# A helical minibinder against rubrerythrin

The starting design is a 71-residue, three-helix binder that lays its first and third helices across a largely helical surface of rubrerythrin. All structures here are models, and every outcome is predicted from them, not measured.

Target sequence: MDLGQYSTEDLILTALKAEVGAKEIYSTLATGVKNAYLRGRLEFLASEEEKHERYLDGLYRNEFEGRDPVLPDSTPVPMPEVTIPSEQVPITGILSQAMAAEKAASEFYVVMAERWAKGSEARDMLMYFSKMEMGHYRLLETEMAAAAEFEEFDSVWPLMHAGP

Starting binder: MSLLERMKREAVEFFGPDEPELLRRALRIAERLAKRAKEEAKKTGASREELEEIMAKATFEFLEELEEYFL

Folding the sequences together gives this model.
């Protein structure tokens, strides 16, 4: 991943946009999952992404004289997208997209961290975020393996439950 | 697998095996939260579904607490 053409602002906004998107995906999936354990893991992942978002928001303000970040329509640095289709689909397909996004985020944070000096808090924290995103990837990988083995286990993302 | 053993396994999966200080702290948190979950299940006379909810919630709380100590 070559980020040399991007400003530090582009990198922070990419991370922020990606974290907000991940939080929204995990929160949405959690509302539709029947299995209590999978739901709890999705809620945990959403909480994790929110913590990352809060840190990055503060990092942005520290870098840009206290200005609030304005999230772009799409990440300045191209990142894998995760979409929840409007039709009923296997949840494993959505989780697979999320795994790809987590791995890409992990690789992104390693390169992004290089914009801060060795030993700085920001560099250490961004390297920690890279490690955590790989933790998210491994957590989802375990859920994917379990879901594939037991197809009767909440294997289809339910359509949104709308009353008349 | 016991709730305590599950929590320990999840800490290793989430944070990686190369965090011995973090994993050592995990033991105390897991013991407290697993004990609390067991007591809640007894107190409420939890059904199978209620037990799964209690265990899932305890696992979530464990990972949250463990991360706070890391940060």
């Amino acid at each position: 991943m070559d980020l040399g053409q991007y400003s530090t602002e582009d990198l922070i906004l990419t991370a922020l946009k990606a974290e907000v998107g991940a939080k929204e995906i995990y929160s949405t999936l959690a509302t539709g999952v029947k299995n209590a354990y999978l739901r709890g893991r999705l809620e945990f992942l959403a909480s994790e992404e929110e913590k990352h978002e809060r840190y990055l928001d503060g990092l942005y303000r520290n870098e840009f004289e206290g200005r609030d970040p304005v999230l772009p329509d799409s990440t300045p640095v191209p990142m894998p997208e995760v979409t929840i289709p409007s039709e009923q689909v296997p949840i494993t397909g959505i989780l697979s997209q999320a795994m790809a996004a987590e791995k890409a985020a992990s690789e992104f944070y390693v390169v992004m961290a290089e914009r801060w000096a060795k030993g700085s808090e920001a560099r250490d924290m961004l390297m920690y975020f890279s490690k955590m995103e790989m933790g998210h990837y491994r957590l989802l990988e375990t859920e994917m393996a379990a879901a594939a083995e037991f197809e009767e286990f909440d294997s289809v993302w339910p359509l949104m439950h709308a009353g008349p | 697998m016991s709730l305590l053993e599950r929590m320990k396994r999840e800490a290793v999966e989430f944070f990686g095996p190369d965090e011995p200080e973090l994993l050592r702290r995990a033991l105390r948190i897991a013991e407290r939260l697993a004990k609390r979950a067991k007591e809640e299940a007894k107190k409420t006379g939890a059904s199978r579904e209620e037990l799964e909810e209690i265990m899932a919630k305890a696992t979530f709380e464990f990972l949250e607490e463990l991360e706070e100590y890391f940060l």

On binder helix 1, F14 nestles among target F44, M132, G135 and H136. Helix 3 runs from target A36 and Y37 past F44 to Y128, and salt bridges flank these contacts. Each design is made from and compared with the best so far, called the parent.

## R6L, A56F and E67D

Binder R6 rests on target Y37, A56 on target A36 and Y37, and E67 pairs with target K51. What happens when all three change?

The calculation disfavors the design, and no reliable binding mode emerges. Crowding at position 56 is one possible cause, but the replacements cannot be separated.

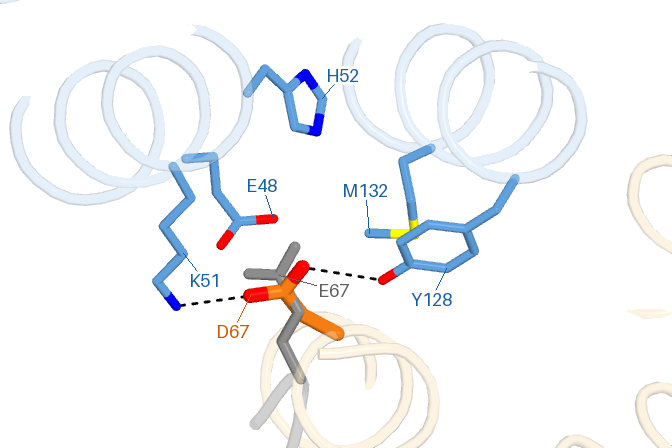
E67D, with the old side chain gray, the new one orange, and target residues including E48, K51 and Y128 blue. The close-ups each come from a single predicted structure, whose polar contacts are dashed; the text goes by what most predictions agree on, which may be fewer bonds.

## R6S, E52A and F60L

Binder R6 contacts target Y37, E52 grazes target A36, and F60 lies against target E43 and F44. How do smaller side chains fare?

Computed binding goes down. The binder's placement becomes uncertain, perhaps because both contacting helices lose packing surface.

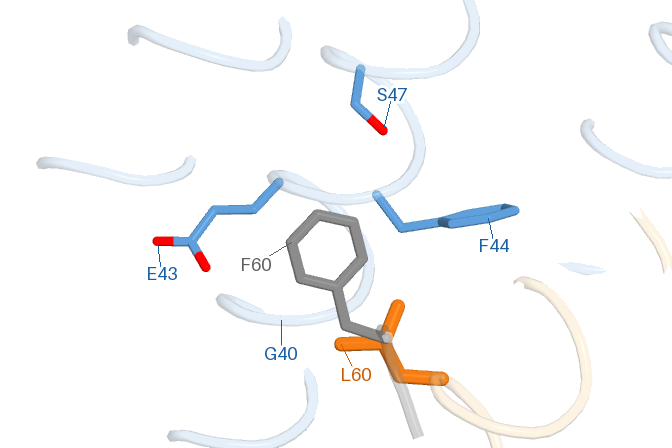
F60L beside target G40, E43, F44 and S47.

## R6E

What follows from reversing only the charge of R6, the helix 1 residue lying on target Y37?

The replacement is predicted to be deleterious, leaving no dependable pose. Arginine's long, cationic side chain may suit the aromatic ring better than a carboxylate does.

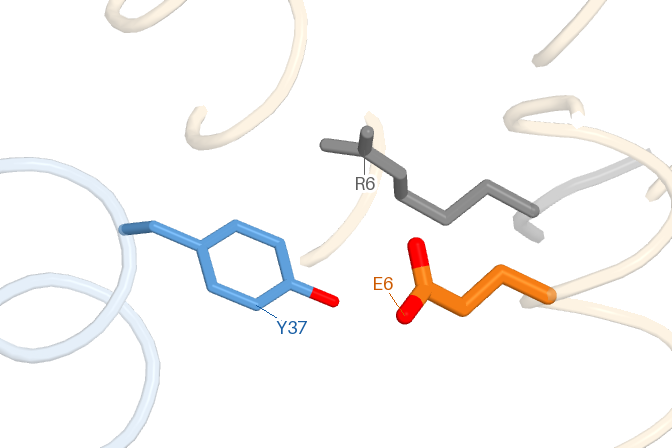
R6E beside target Y37.

## E10V, A56D and F70L

Binder E10 hydrogen-bonds to target Y37 and pairs with target R41. A56 meets target A36 and Y37, and F70 meets target Y128. What does replacing them do?

This design is predicted to bind more weakly, and its position is unresolved. A missing salt bridge, a partly buried charge or a lost ring could each contribute.

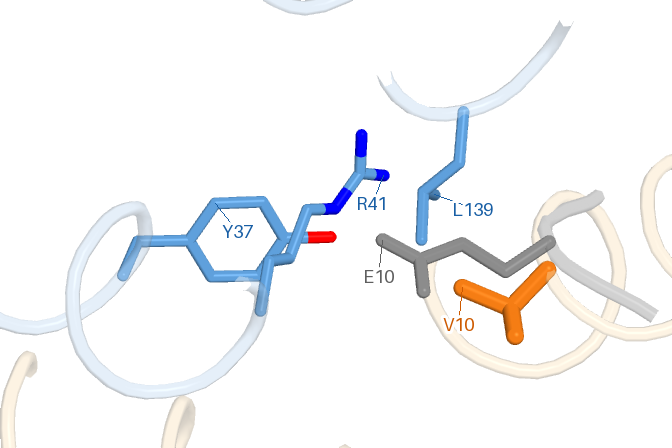
E10V overlaid on the parent's pose, near target Y37, R41 and L139.

## E13L

On helix 1, E13 hydrogen-bonds to target T142 and, through its backbone, to target R138. How does leucine compare?

Computed binding goes up sharply, and this design becomes the parent. L13 keeps the backbone bond and settles against target L139 and T142. Covering that nonpolar surface is probably worth more than an exposed hydrogen bond, for which water competes.

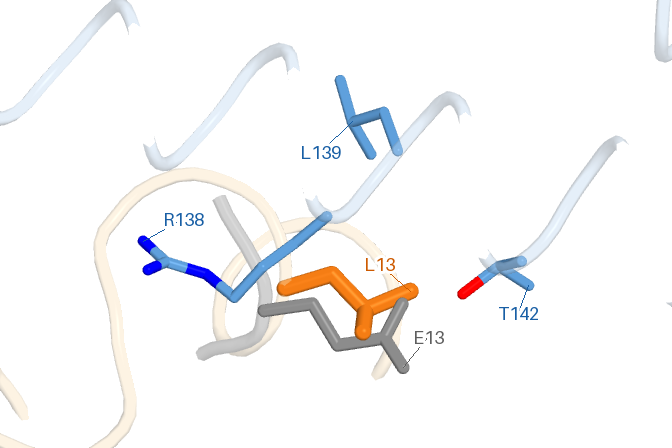
E13L beside target R138, L139 and T142.

## R9Y, E19K and E67R

Binder R9 brushes target T142, while E19, in a loop, and E67 form salt bridges with target K131 and K51, respectively. What comes of adding a ring and reversing both acidic charges?

The combination is predicted to be severely damaging and yields no trustworthy complex. Repulsion from the target lysines is plausible, though no replacement is isolated.

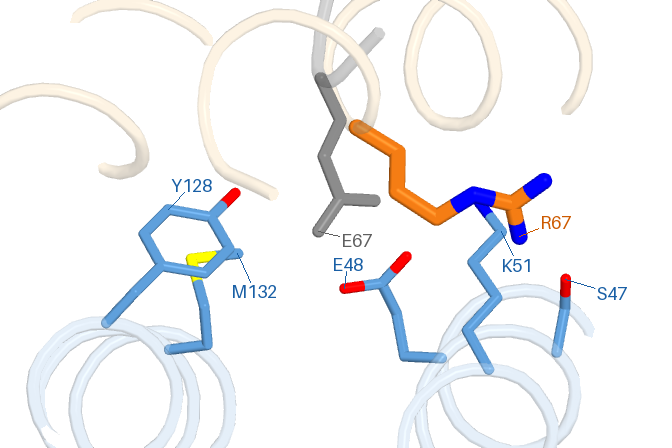
E67R overlaid on the parent's pose, near target E48, K51 and Y128.

## F14N

In the parent, F14 sits among target F44, E48, M132, G135, H136 and L139. What is the effect of asparagine here?

It is strongly disfavored by the calculation, which cannot place the binder reliably. A small polar amide presumably cannot fill the largely hydrophobic pocket that holds the ring.

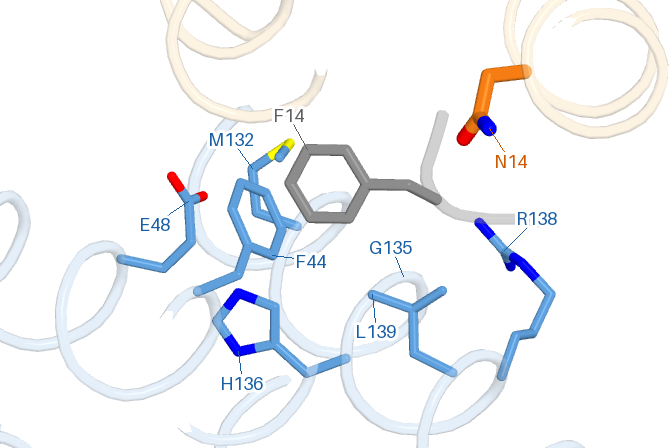
F14N overlaid on the parent's pose, among target F44, M132, H136 and L139.

## R6M, E10D and E19T

Binder R6 leans on target Y37, while E10 and E19 pair with target R41 and K131. How does this set of replacements fare?

Weaker binding is predicted. M6 and D10 keep their partners, but T19 has no lasting contact. Binder F60 also loses target G40 and R41, and L71 loses target M125. The missing salt bridge and looser packing may both matter.

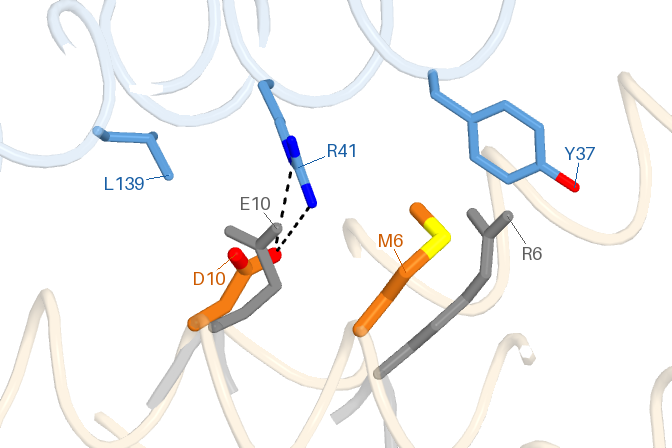
R6M and E10D near target Y37, R41 and L139.

## E10R

What if E10, the helix 1 partner of target R41, becomes an arginine itself?

Computed binding drops steeply, with no clear pose. The likely cause is that an attractive charge pair has become a repulsive one.

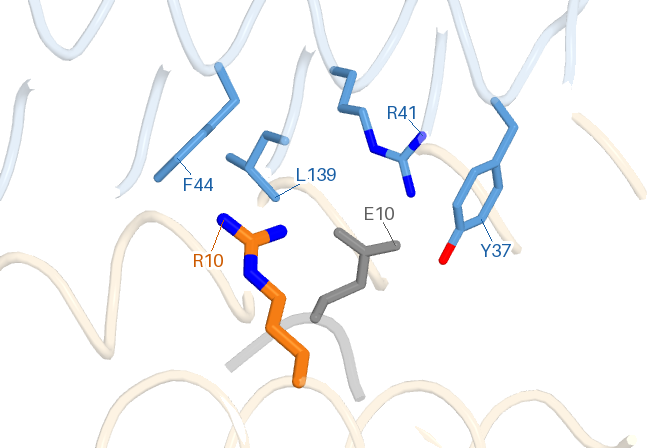
E10R overlaid on the parent's pose, near target Y37, R41 and F44.

## E68D

E68, late in binder helix 3, has no consistent target contact. Does shortening it matter?

The replacement is predicted to be neutral and is not kept. D68 only skims target K51, which suggests a peripheral position.

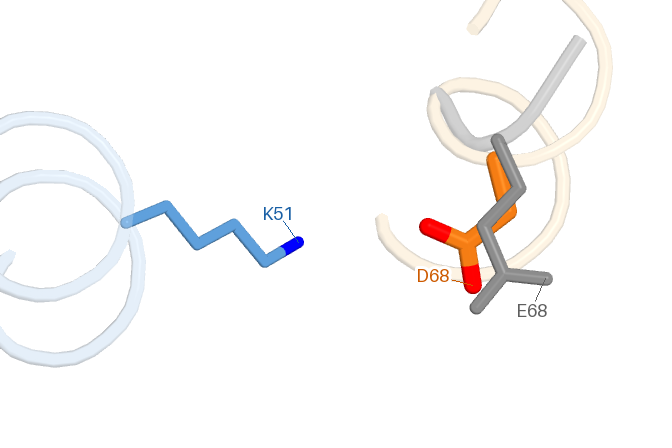
E68D beside target K51.

## E64K

On helix 3, E64 lies against target F44 and hydrogen-bonds to target S47. What does lysine do here?

It is predicted to be tolerated, with essentially no change, so the parent stays. K64 loses the hydrogen bond but still touches target F44, probably through the hydrocarbon stem that both side chains offer.

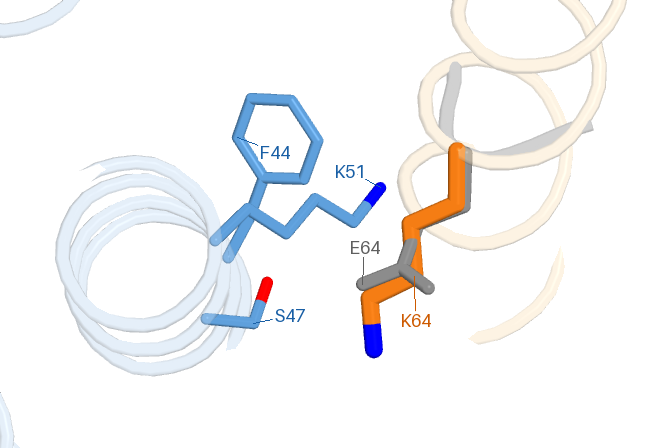
E64K beside target F44, S47 and K51.

## E67Y

Binder E67 pairs with target K51 and both touches and hydrogen-bonds to target Y128, but lies near the like charge of target E48. How does an uncharged ring compare?

Tyrosine is predicted to be highly deleterious, and its contacts cannot be assigned with confidence. Added bulk and the loss of the salt bridge may outweigh any relief from repulsion.

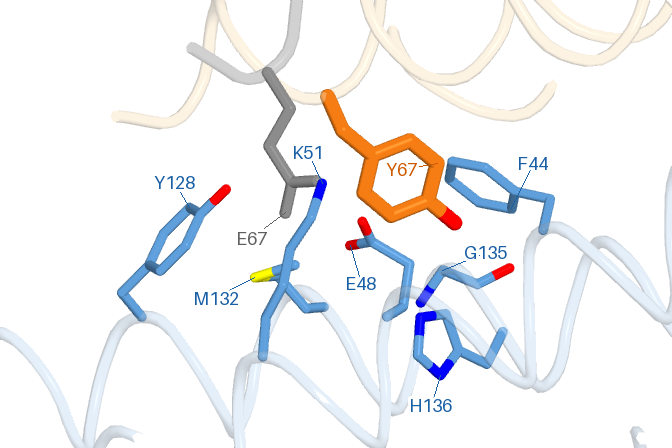
E67Y among target E48, K51, Y128 and M132.

## K42E, M55K and E64K

Neither K42 on binder helix 2 nor M55 on helix 3 steadily touches the target, while E64 meets target F44 and S47. What happens when they change together?

The design is predicted to bind more tightly and becomes the parent. E42 makes no stable contact, K55 grazes target Y37, and K64 rests on target F44. Since E64K alone is neutral, the gain seems to need at least one of the others, but the contacts do not explain it.

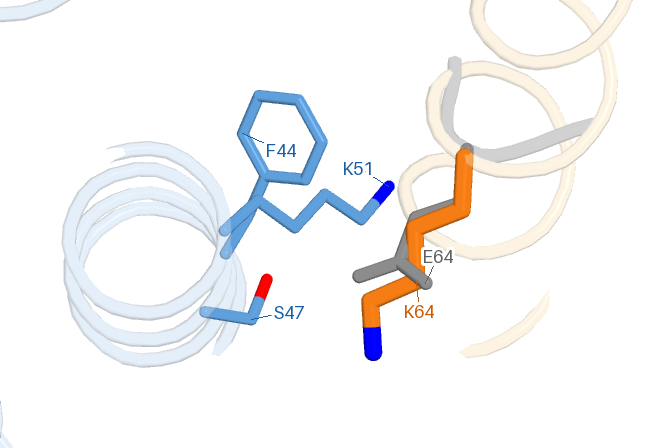
E64K with target F44, S47 and K51.

## T59S

T59, midway along binder helix 3, sits against target Y37. What does removing its methyl group do?

Computed binding goes down a long way. The binder shifts, with S59 touching target Y37 and G40 and hydrogen-bonding to the backbone of target Y37 and R41. New contacts appear, including a salt bridge from R6 to target E143, but L13 loses target L139 and F14 loses target F44 and E48. The methyl may help hold the alignment that seats those hydrophobic residues.

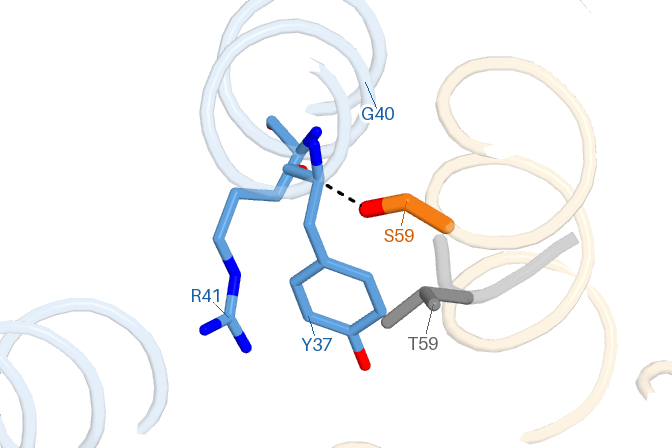
T59S near target Y37, G40 and R41, with the parent overlaid on the new pose.

## R9M, E19D and E53D

Binder R9 lightly contacts target T142, E19 pairs with target K131, and E53 meets target A36 and pairs with target R39. How do a methionine and two shorter acids fare?

The calculation heavily disfavors them and finds no convincing pose. Aspartate may fall short of the basic partners, although R9M could also contribute.

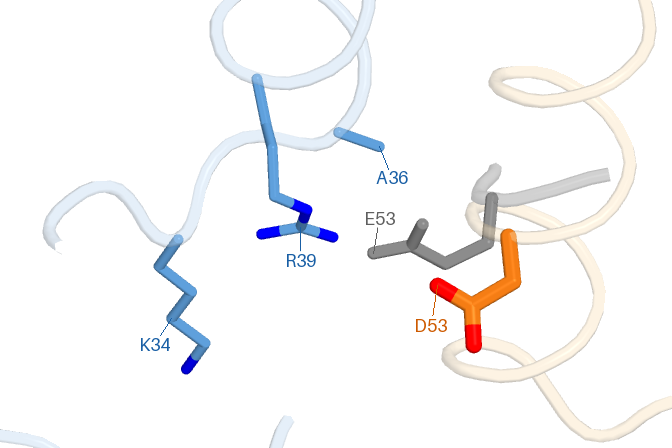
E53D overlaid on the parent's pose, near target K34, A36 and R39.

## E10T

Binder E10 still forms its salt bridge with target R41. What does a small, neutral side chain do instead?

The design is predicted to bind far more weakly, and its placement is uncertain. Together with E10R, this suggests that the attraction itself matters, beyond simply avoiding repulsion.

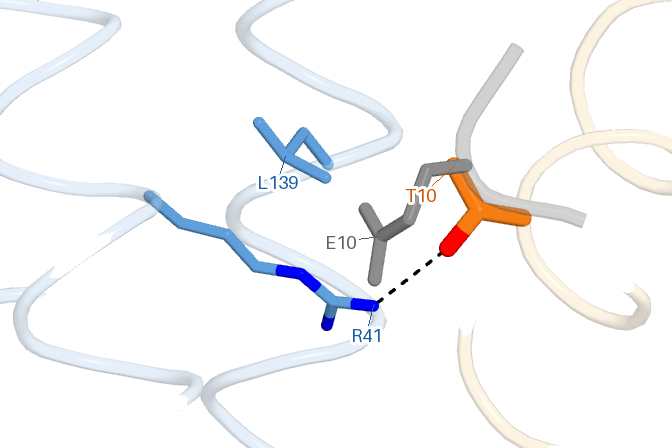
E10T beside target R41 and L139.

## F60T

On helix 3, F60 spans target G40, R41 and F44. What results from exchanging it for threonine?

The exchange is predicted to be very damaging. T60 reaches only target F44, while F14 loses target E48 and T59 loses target Y37. A large ring probably fills the space over the target's glycine and steadies the neighboring contacts.

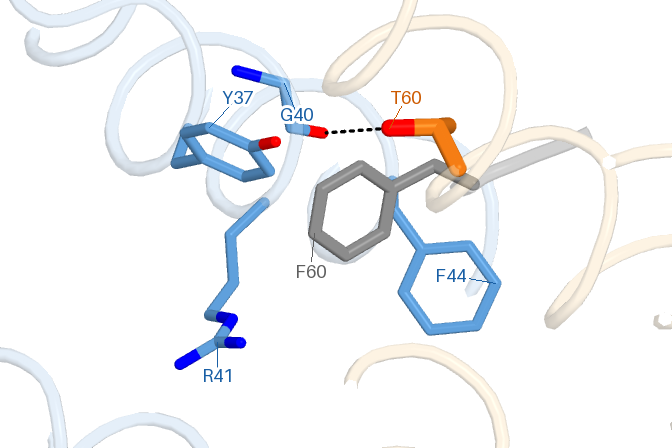
F60T beside target Y37, G40, R41 and F44.

## E67S

Binder E67 engages target K51 and Y128 next to the target's acidic E48. How does serine fare in this spot?

Computed binding falls. S67 hydrogen-bonds to target E48 and K51 but gives up the salt bridge and target Y128, while target Y37 trades its contact with binder T59 for one with F60. The new bonds apparently do not make up for glutamate's charge and reach.

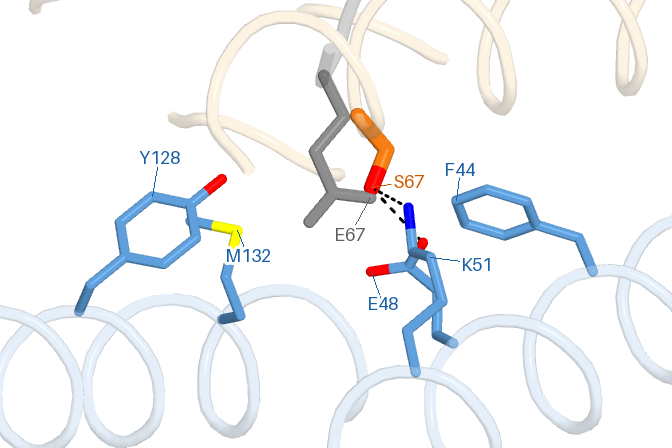
E67S among target E48, K51 and Y128.

## What this target wants from a binder

The best design carries E13L, K42E, M55K and E64K, and is predicted to bind far more tightly than the start.

Final binder: MSLLERMKREAVLFFGPDEPELLRRALRIAERLAKRAKEEAEKTGASREELEEIKAKATFEFLKELEEYFL

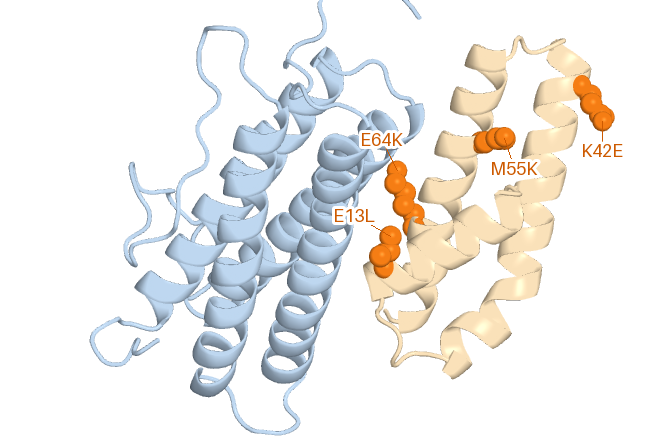
The final complex, with the target pale blue, the binder pale orange, and side chains that differ from the start as orange spheres.

The predictions favor a hydrophobic center: binder F14 in the pocket lined by target F44, M132 and H136, F60 over target G40, and leucine at position 13 against target L139, the only single replacement that improves computed binding. They also prefer threonine at position 59, against target Y37. Binder F15, A56, L63, F70 and L71 extend the packing, though none is tested alone.

Around that center, the calculations favor glutamates at binder positions 10 and 67, facing target R41 and K51, and arginine over glutamate at position 6. Glutamates at 19 and 53 also seem useful, but that evidence comes from combined replacements. Position 64 accepts either charge and 68 either acid, while E42 and K55 are supported only as a set with K64.

The predictions argue against small polar residues in place of the central rings, and against removing or reversing the charges at binder positions 10 and 67. Even a conservative replacement calls for care where the helices meet closely, since losing one methyl group can shift the modeled interface.